# A nanobody against diadenosine hexaphosphate hydrolase

The surface this nanobody covers on diadenosine hexaphosphate hydrolase spans several strands, their neighbouring loops and part of a helix. It mixes glycines and nonpolar side chains with acidic and basic groups.

Target sequence: MATPDFIRTLRASAGNQLLWLPGVTALVFDDEDRVLLGRRSDTGRWALIGGIPDPGEQPAACAVREVYEETAVRCVAERIVLVQALDPVRYDNGDVCQYMDTTFYCRAVGGEARVNDDESLDVGWFSLDALPDLNEFALFRIKQAMSDTVTWFDPTA

Starting nanobody: QVQLQESGGGLVQAGESLRLSCAASGGTDSLYSMGWFRQAPGKEREFVASITLSGGSTYAMDFVKGRFTISRDNSKNTLYLQMNSLKPEDTAVYYCAAEQANYDDVHRHGYLYWGQGTQVTVSS

Numbering is sequential along each chain. In the binder's third variable loop, CDR3, Val106 rests against target Leu48, Gly50 and Phe137, while His107 meets target Gly23, Val24, Gly51, Tyr99 and Asp101. CDR1 and CDR2 gather around target Asp133.

All structures here, and all verdicts on binding, are computed rather than measured. Each mutant is made from the working design, the best so far, and compared with it. Changes always name binder residues.

## 1. Val106Ile and Gly110Leu

Should we worry that Val106Ile and Gly110Leu might spoil binding? Yes, it is predicted to be far worse, so the starting design stays.

The larger Ile106 abandons valine's neighbours for target Gly23, Gly51, Leu86 and Asp101, losing its backbone hydrogen bond to target Arg40. Leu110 loses glycine's backbone bond to target Asp42. Extra bulk at either position may unseat the loop.

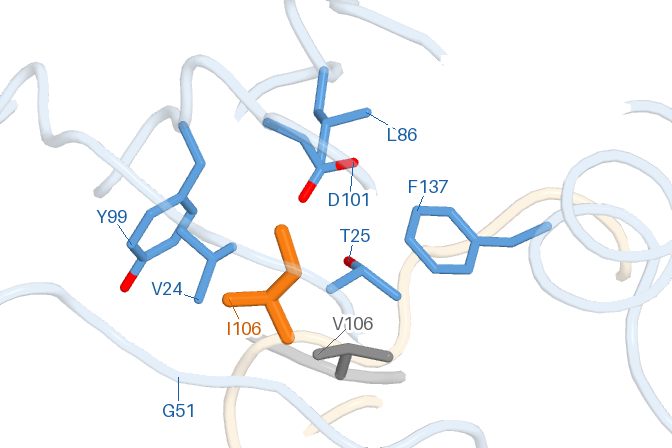
Val106Ile, with the old side chain gray, the new one orange, and target residues including Gly51, Leu86 and Asp101 blue. Only one of the repeated predictions is pictured each time, with dashes for its possible hydrogen bonds; some don't hold up in repeat predictions, and the text doesn't count them.

## 2. Tyr103Val and Arg108Gly

What is the outcome of Tyr103Val with Arg108Gly? Predicted binding is about the same, and neither is kept.

Val103 loses a backbone hydrogen bond to target Asn135. Gly108 gives up contact with target Val89 but retains the backbone bond to target Arg40. New bonds elsewhere, including binder Ser57 to target Asp133, may compensate.

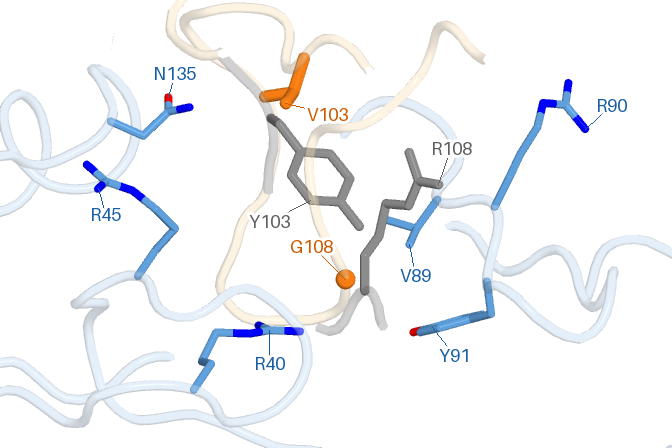
Arg108Gly and Tyr103Val with target Arg40, Val89 and Asn135.

## 3. Tyr59Asp, Asn102Asp, Val106Ile and His109Tyr

Are Tyr59Asp, Asn102Asp, Val106Ile and His109Tyr a gain, a loss or a wash? They are a large predicted loss and are discarded.

This mutant cannot be placed reliably on the target. Previously, Tyr59 lay against target Arg39 and Leu121, His109 against target Tyr91, and Asn102 just reached target Glu136. Asp102 might repel that glutamate, and Ile106 is again suspect, but neither is tested alone.

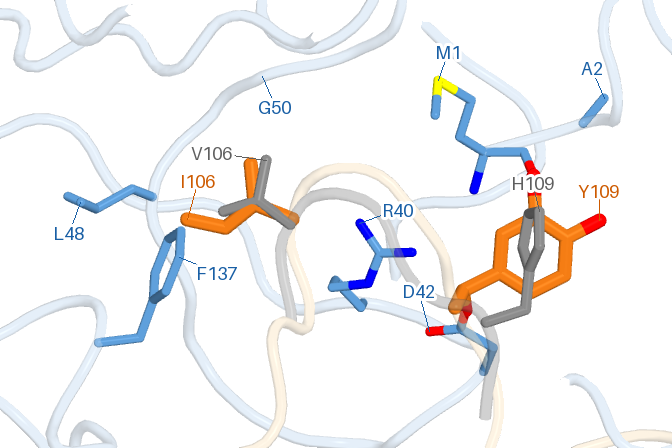
Val106Ile and His109Tyr with target Arg40, Leu48, Gly50 and Phe137.

## 4. Tyr32Phe and Arg108Gly

How do Tyr32Phe and Arg108Gly alter recognition of the target? It is predicted to improve, and this mutant becomes the working design.

Phe32 in CDR1 keeps the ring against target Arg45, Asp133, Leu134 and Asn135, but sheds tyrosine's hydrogen bonds to the target backbone. Perhaps those bonds do not repay the cost of taking a hydroxyl out of water. Gly108 again holds target Arg40 through its backbone, and binder Ser57 gains a bond to target Asp133. The credit belongs to the pair.

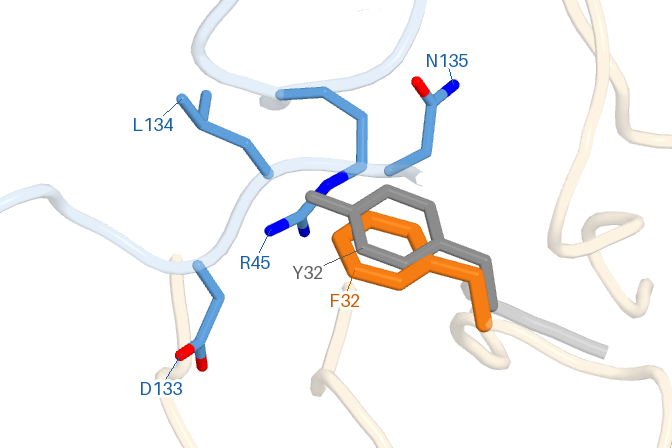
Tyr32Phe with target Arg45, Asp133, Leu134 and Asn135.

## 5. Phe32Tyr, Ser57Lys, Tyr103Leu and Tyr111Val

Do Phe32Tyr, Ser57Lys, Tyr103Leu and Tyr111Val undermine the working design? Yes, predicted binding falls sharply, and they are dropped.

No dependable arrangement emerges, so only the old contacts offer clues. The changes remove the Ser57 hydroxyl bonded to target Asp133, the Tyr103 hydroxyl bonded to the backbone of target Pro88, and the Tyr111 ring against target Thr43.

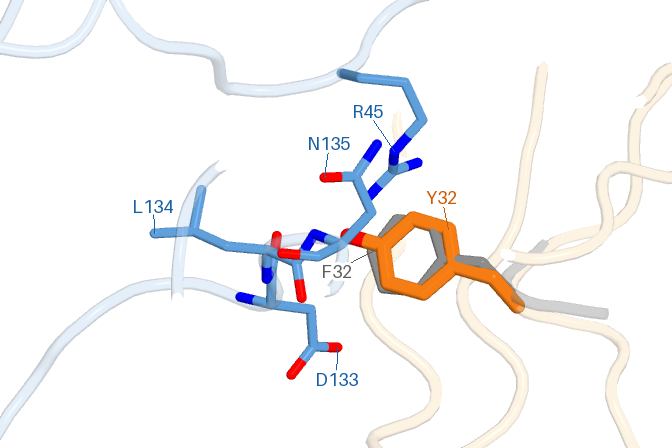
Phe32Tyr, laid onto the earlier design's pose, with target Arg45, Asp133, Leu134 and Asn135.

## 6. Ser57Thr and Asn102Trp

Is there reason to fear Ser57Thr with Asn102Trp? Yes, binding is expected to weaken, so the working design stands.

Thr57 preserves the bond to target Asp133, and Trp102 spreads beyond target Glu136 onto Phe137 and Phe140. That looks favorable, but binder Ser50 and Tyr103 lose hydrogen bonds to target Arg45 and Pro88, respectively. The contacts do not clearly explain the decline.

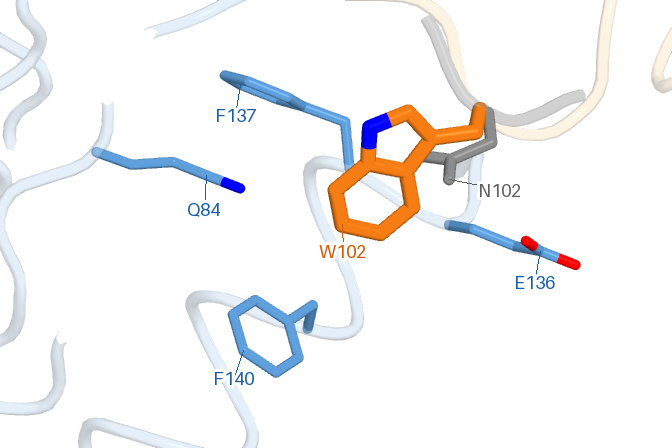
Asn102Trp with target Glu136, Phe137 and Phe140.

## 7. Val106Asn and Gly108Leu

How does binding fare with Val106Asn and Gly108Leu? It is predicted to be impaired, and both are set aside.

Asn106 keeps only target Leu48 among valine's partners. Leu108 reaches target Ile52 and Tyr99, but both positions lose their backbone bonds to target Arg40. A polar amide probably suits valine's largely nonpolar site poorly, and leucine may displace the loop.

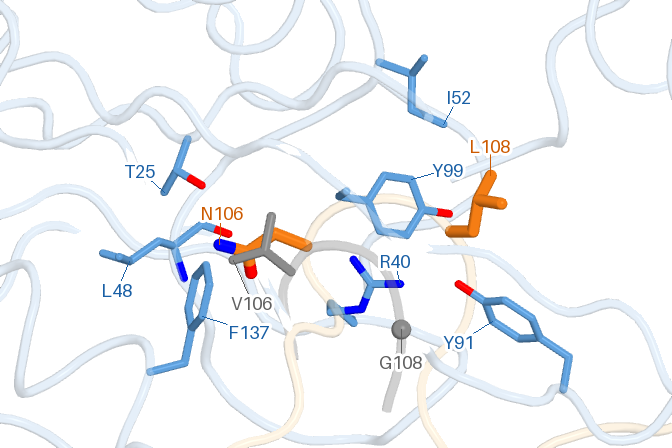
Val106Asn and Gly108Leu with target Arg40, Leu48, Ile52 and Tyr99.

## 8. Phe32Tyr, Tyr59Thr, Asp104Tyr and Val106Glu

Do Phe32Tyr, Tyr59Thr, Asp104Tyr and Val106Glu add up to a gain, a loss or neither? The computed result is a heavy loss, and none is retained.

The mutant's position on the target is uncertain. Glu106 would bring a charge into valine's nonpolar surroundings, while Tyr104 would add bulk beside target Leu86 and Phe137. Either could hurt, as could losing the Tyr59 ring.

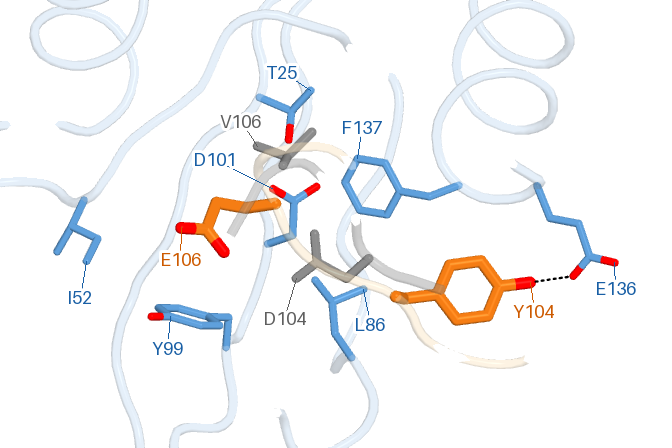
Val106Glu and Asp104Tyr with target Leu86, Tyr99, Asp101 and Phe137.

## 9. Ser33Ala, Gln100Asp, Asn102Trp and Tyr103Val

What do Ser33Ala, Gln100Asp, Asn102Trp and Tyr103Val do to recognition? Modelled recognition improves, and all four enter the working design.

Trp102 again covers Glu136, Phe137 and Phe140 on the target helix, a natural setting for an aromatic ring. Val103 cannot make tyrosine's bond to target Pro88 but keeps the backbone bond to target Asn135. Ala33 and Asp100 only graze the target. Since Trp102 also appears in the poorer mutant 6, its value may depend on the accompanying changes.

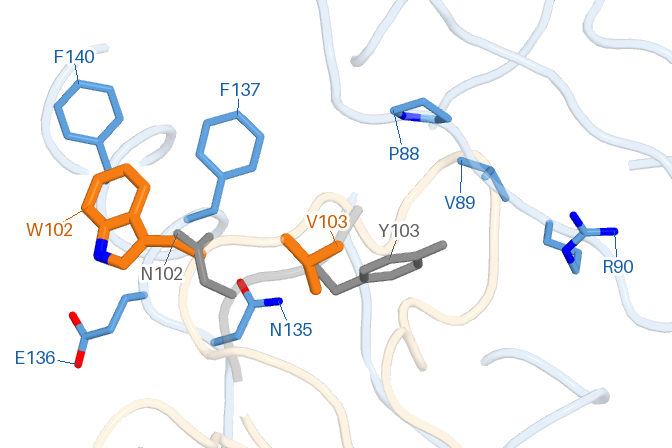
Tyr103Val and Asn102Trp with target Pro88, Asn135, Phe137 and Phe140.

## 10. Phe32Tyr, Gly56Asn, Ser57Lys and Glu99Asp

Do Phe32Tyr, Gly56Asn, Ser57Lys and Glu99Asp erode what the working design does well? Yes, predicted binding is much poorer, so they are rejected.

Tyr32 regains its bonds to the target backbone, and Asn56 makes no lasting contact. Lys57 touches target Asp133 without serine's hydrogen bond. The shorter Asp99 keeps a salt bridge to target Arg45 but loses the bond to target Asn135. These lost bonds may contribute to the decline.

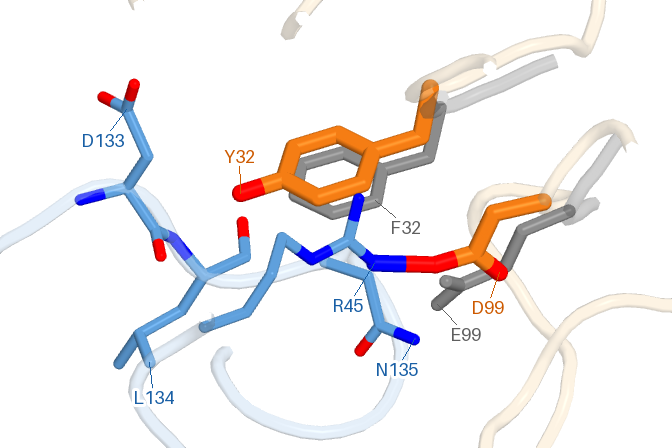
Phe32Tyr and Glu99Asp with target Arg45, Asp133, Leu134 and Asn135.

## 11. Ser57Thr and Leu112Gly

Should Ser57Thr and Leu112Gly cause concern? No, they are predicted to enhance binding, and both carry forward.

Thr57 in CDR2 adds a methyl group while keeping a hydroxyl for target Asp133. Position 112 has no stable contact before or after, though binder Tyr59 regains contact with target Arg39. An effect on loop shape is possible, but the contacts reveal little.

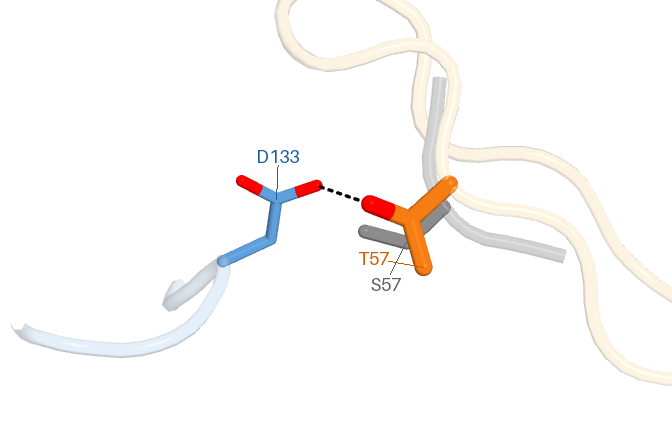
Ser57Thr with target Asp133.

## 12. Phe32Tyr, Thr52Arg, Asp105Val and Gly108Trp

What results from Phe32Tyr, Thr52Arg, Asp105Val and Gly108Trp? Computed binding is severely impaired, and the working design remains.

The modelled complex is too uncertain to read. The changes remove Thr52's hydrogen bond to target Asp133 and Asp105's salt bridge to target Arg45. Tryptophan may also crowd the space that Gly108 leaves beside target Arg40, Val89 and Tyr91.

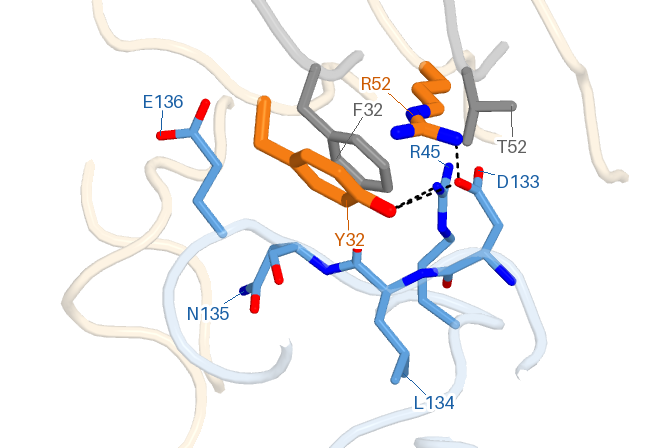
Phe32Tyr and Thr52Arg with target Arg45, Asp133 and Asn135.

## 13. Phe32Tyr and Gly108Arg

Is Phe32Tyr with Gly108Arg a gain, a loss or a wash? It is a predicted loss and is not adopted.

Tyr32 bonds again to the backbone of target Asp133 and Leu134, and Arg108 returns to target Val89, while the binder's framework loses packing against target Asp92 and Asn93. This reversal of mutant 4 supports the same lesson: extra contacts at the changed positions need not improve a design.

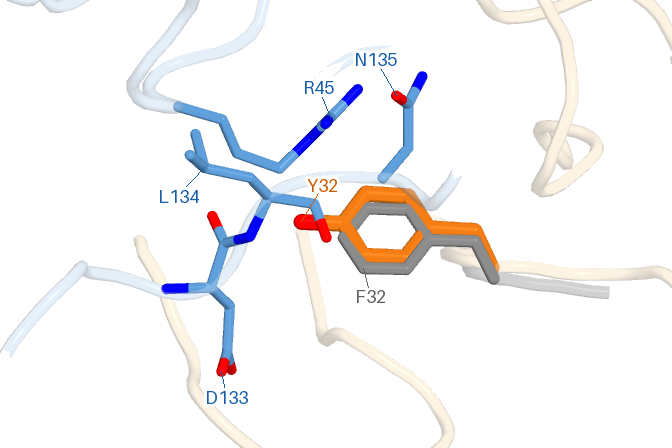
Phe32Tyr beside target Arg45, Asp133, Leu134 and Asn135.

## 14. Ala33Glu and Thr52Asn

How does recognition respond to Ala33Glu and Thr52Asn? It is essentially unchanged in the prediction, so neither is taken up.

Glu33 turns a glancing contact with target Arg45 into a salt bridge. Asn52 still lies against target Asp133 but lacks threonine's hydrogen bond. The effects may cancel, or both may be small.

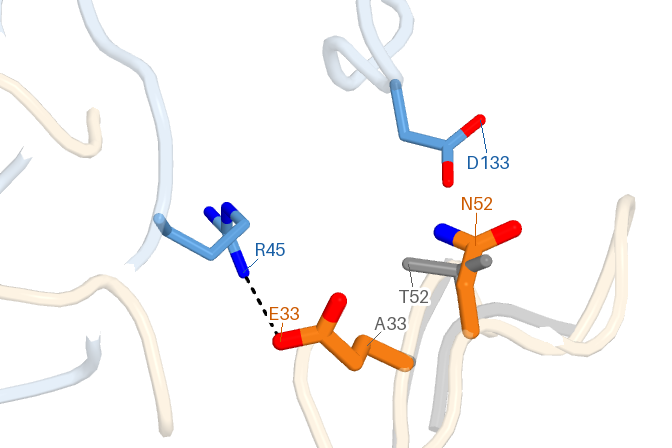
Thr52Asn and Ala33Glu with target Arg45 and Asp133.

## 15. Gly55Asp and Glu99Arg

Do Gly55Asp and Glu99Arg undercut the working design? Yes, predicted binding drops steeply, and both are discarded.

Arg99 puts a positive charge near target Arg45, where glutamate formed a salt bridge. Asp55 loses glycine's faint contact with target Asp133. The binder shifts, and its Asp104 loses a salt bridge to target Arg141. Repulsion is a plausible cause, although Arg99 is not tested alone.

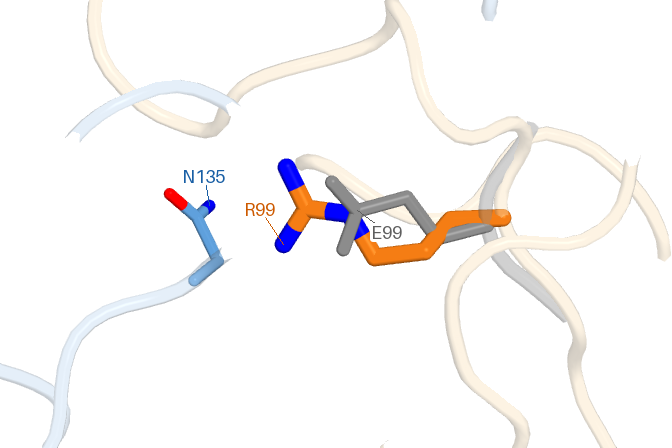
Glu99Arg with target Asn135, the old binder laid onto the new pose.

## 16. Ala101Tyr and Val106Leu

Need we worry about Ala101Tyr and Val106Leu? Yes, binding is expected to be far worse, and neither is kept.

Tyr101 retains alanine's backbone pairing with target Glu136 but loses that with target Phe137. Leu106 leaves target Leu48 and Arg40, reaching target Gly23, Leu86 and Tyr99 as the binder shifts. Larger side chains seem to prevent the close approach that backbone bonds need.

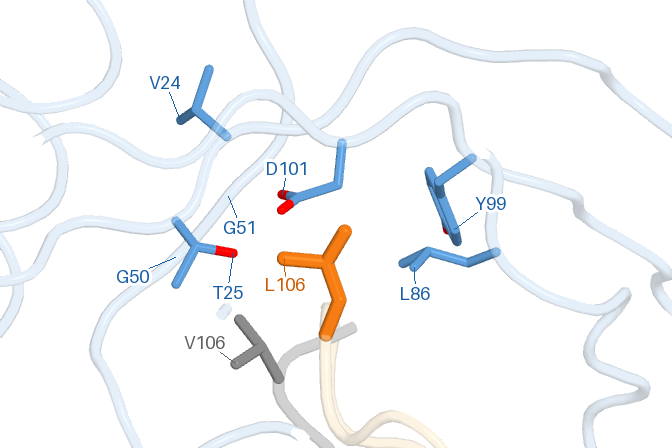
Val106Leu with target Gly50, Leu86 and Tyr99.

## What this target wants

The best design is mutant 11, whose complex is confidently modelled and whose predicted binding is far better than the starting design's. It carries Tyr32Phe, Ser33Ala, Ser57Thr, Gln100Asp, Asn102Trp, Tyr103Val, Arg108Gly and Leu112Gly.

Final sequence: QVQLQESGGGLVQAGESLRLSCAASGGTDSLFAMGWFRQAPGKEREFVASITLSGGTTYAMDFVKGRFTISRDNSKNTLYLQMNSLKPEDTAVYYCAAEDAWVDDVHGHGYGYWGQGTQVTVSS

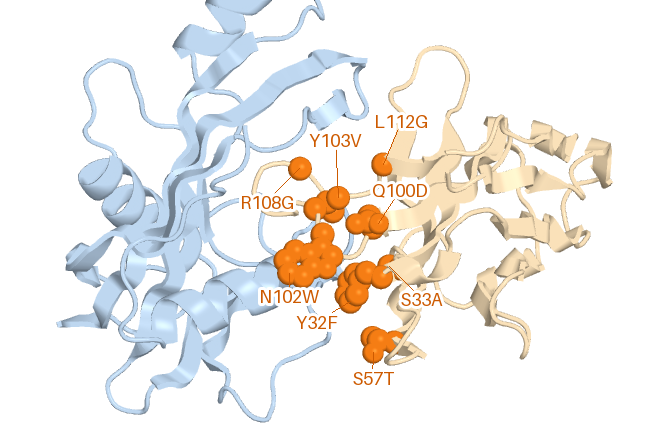
The final complex, with the target pale blue, the binder pale orange and side chains that differ from the start as orange spheres.

Because changes always come in groups, preferences at single positions are inferences. The predictions favor a CDR3 that lies close enough for backbone hydrogen bonds, with small Ala101 against the target helix and compact, nonpolar Val106 beside target Leu48 and Gly50. Binder His107, never varied, sits against the target's strands. Aromatic Trp102 suits the helix in the company of Val103, and Phe32 with Gly108 is preferred to tyrosine with arginine.

Around these, the predictions favor acidic binder residues at 99 and 105 for target Arg45, and at 104 for target Arg141. Small hydroxyl side chains at binder 52 and 57 suit target Asp133, though Asn52 is tolerated alongside Glu33. The combinations to avoid are those that enlarge binder position 101, put a larger or polar residue at 106, place lysine at 57, or set a positive charge against target Arg45.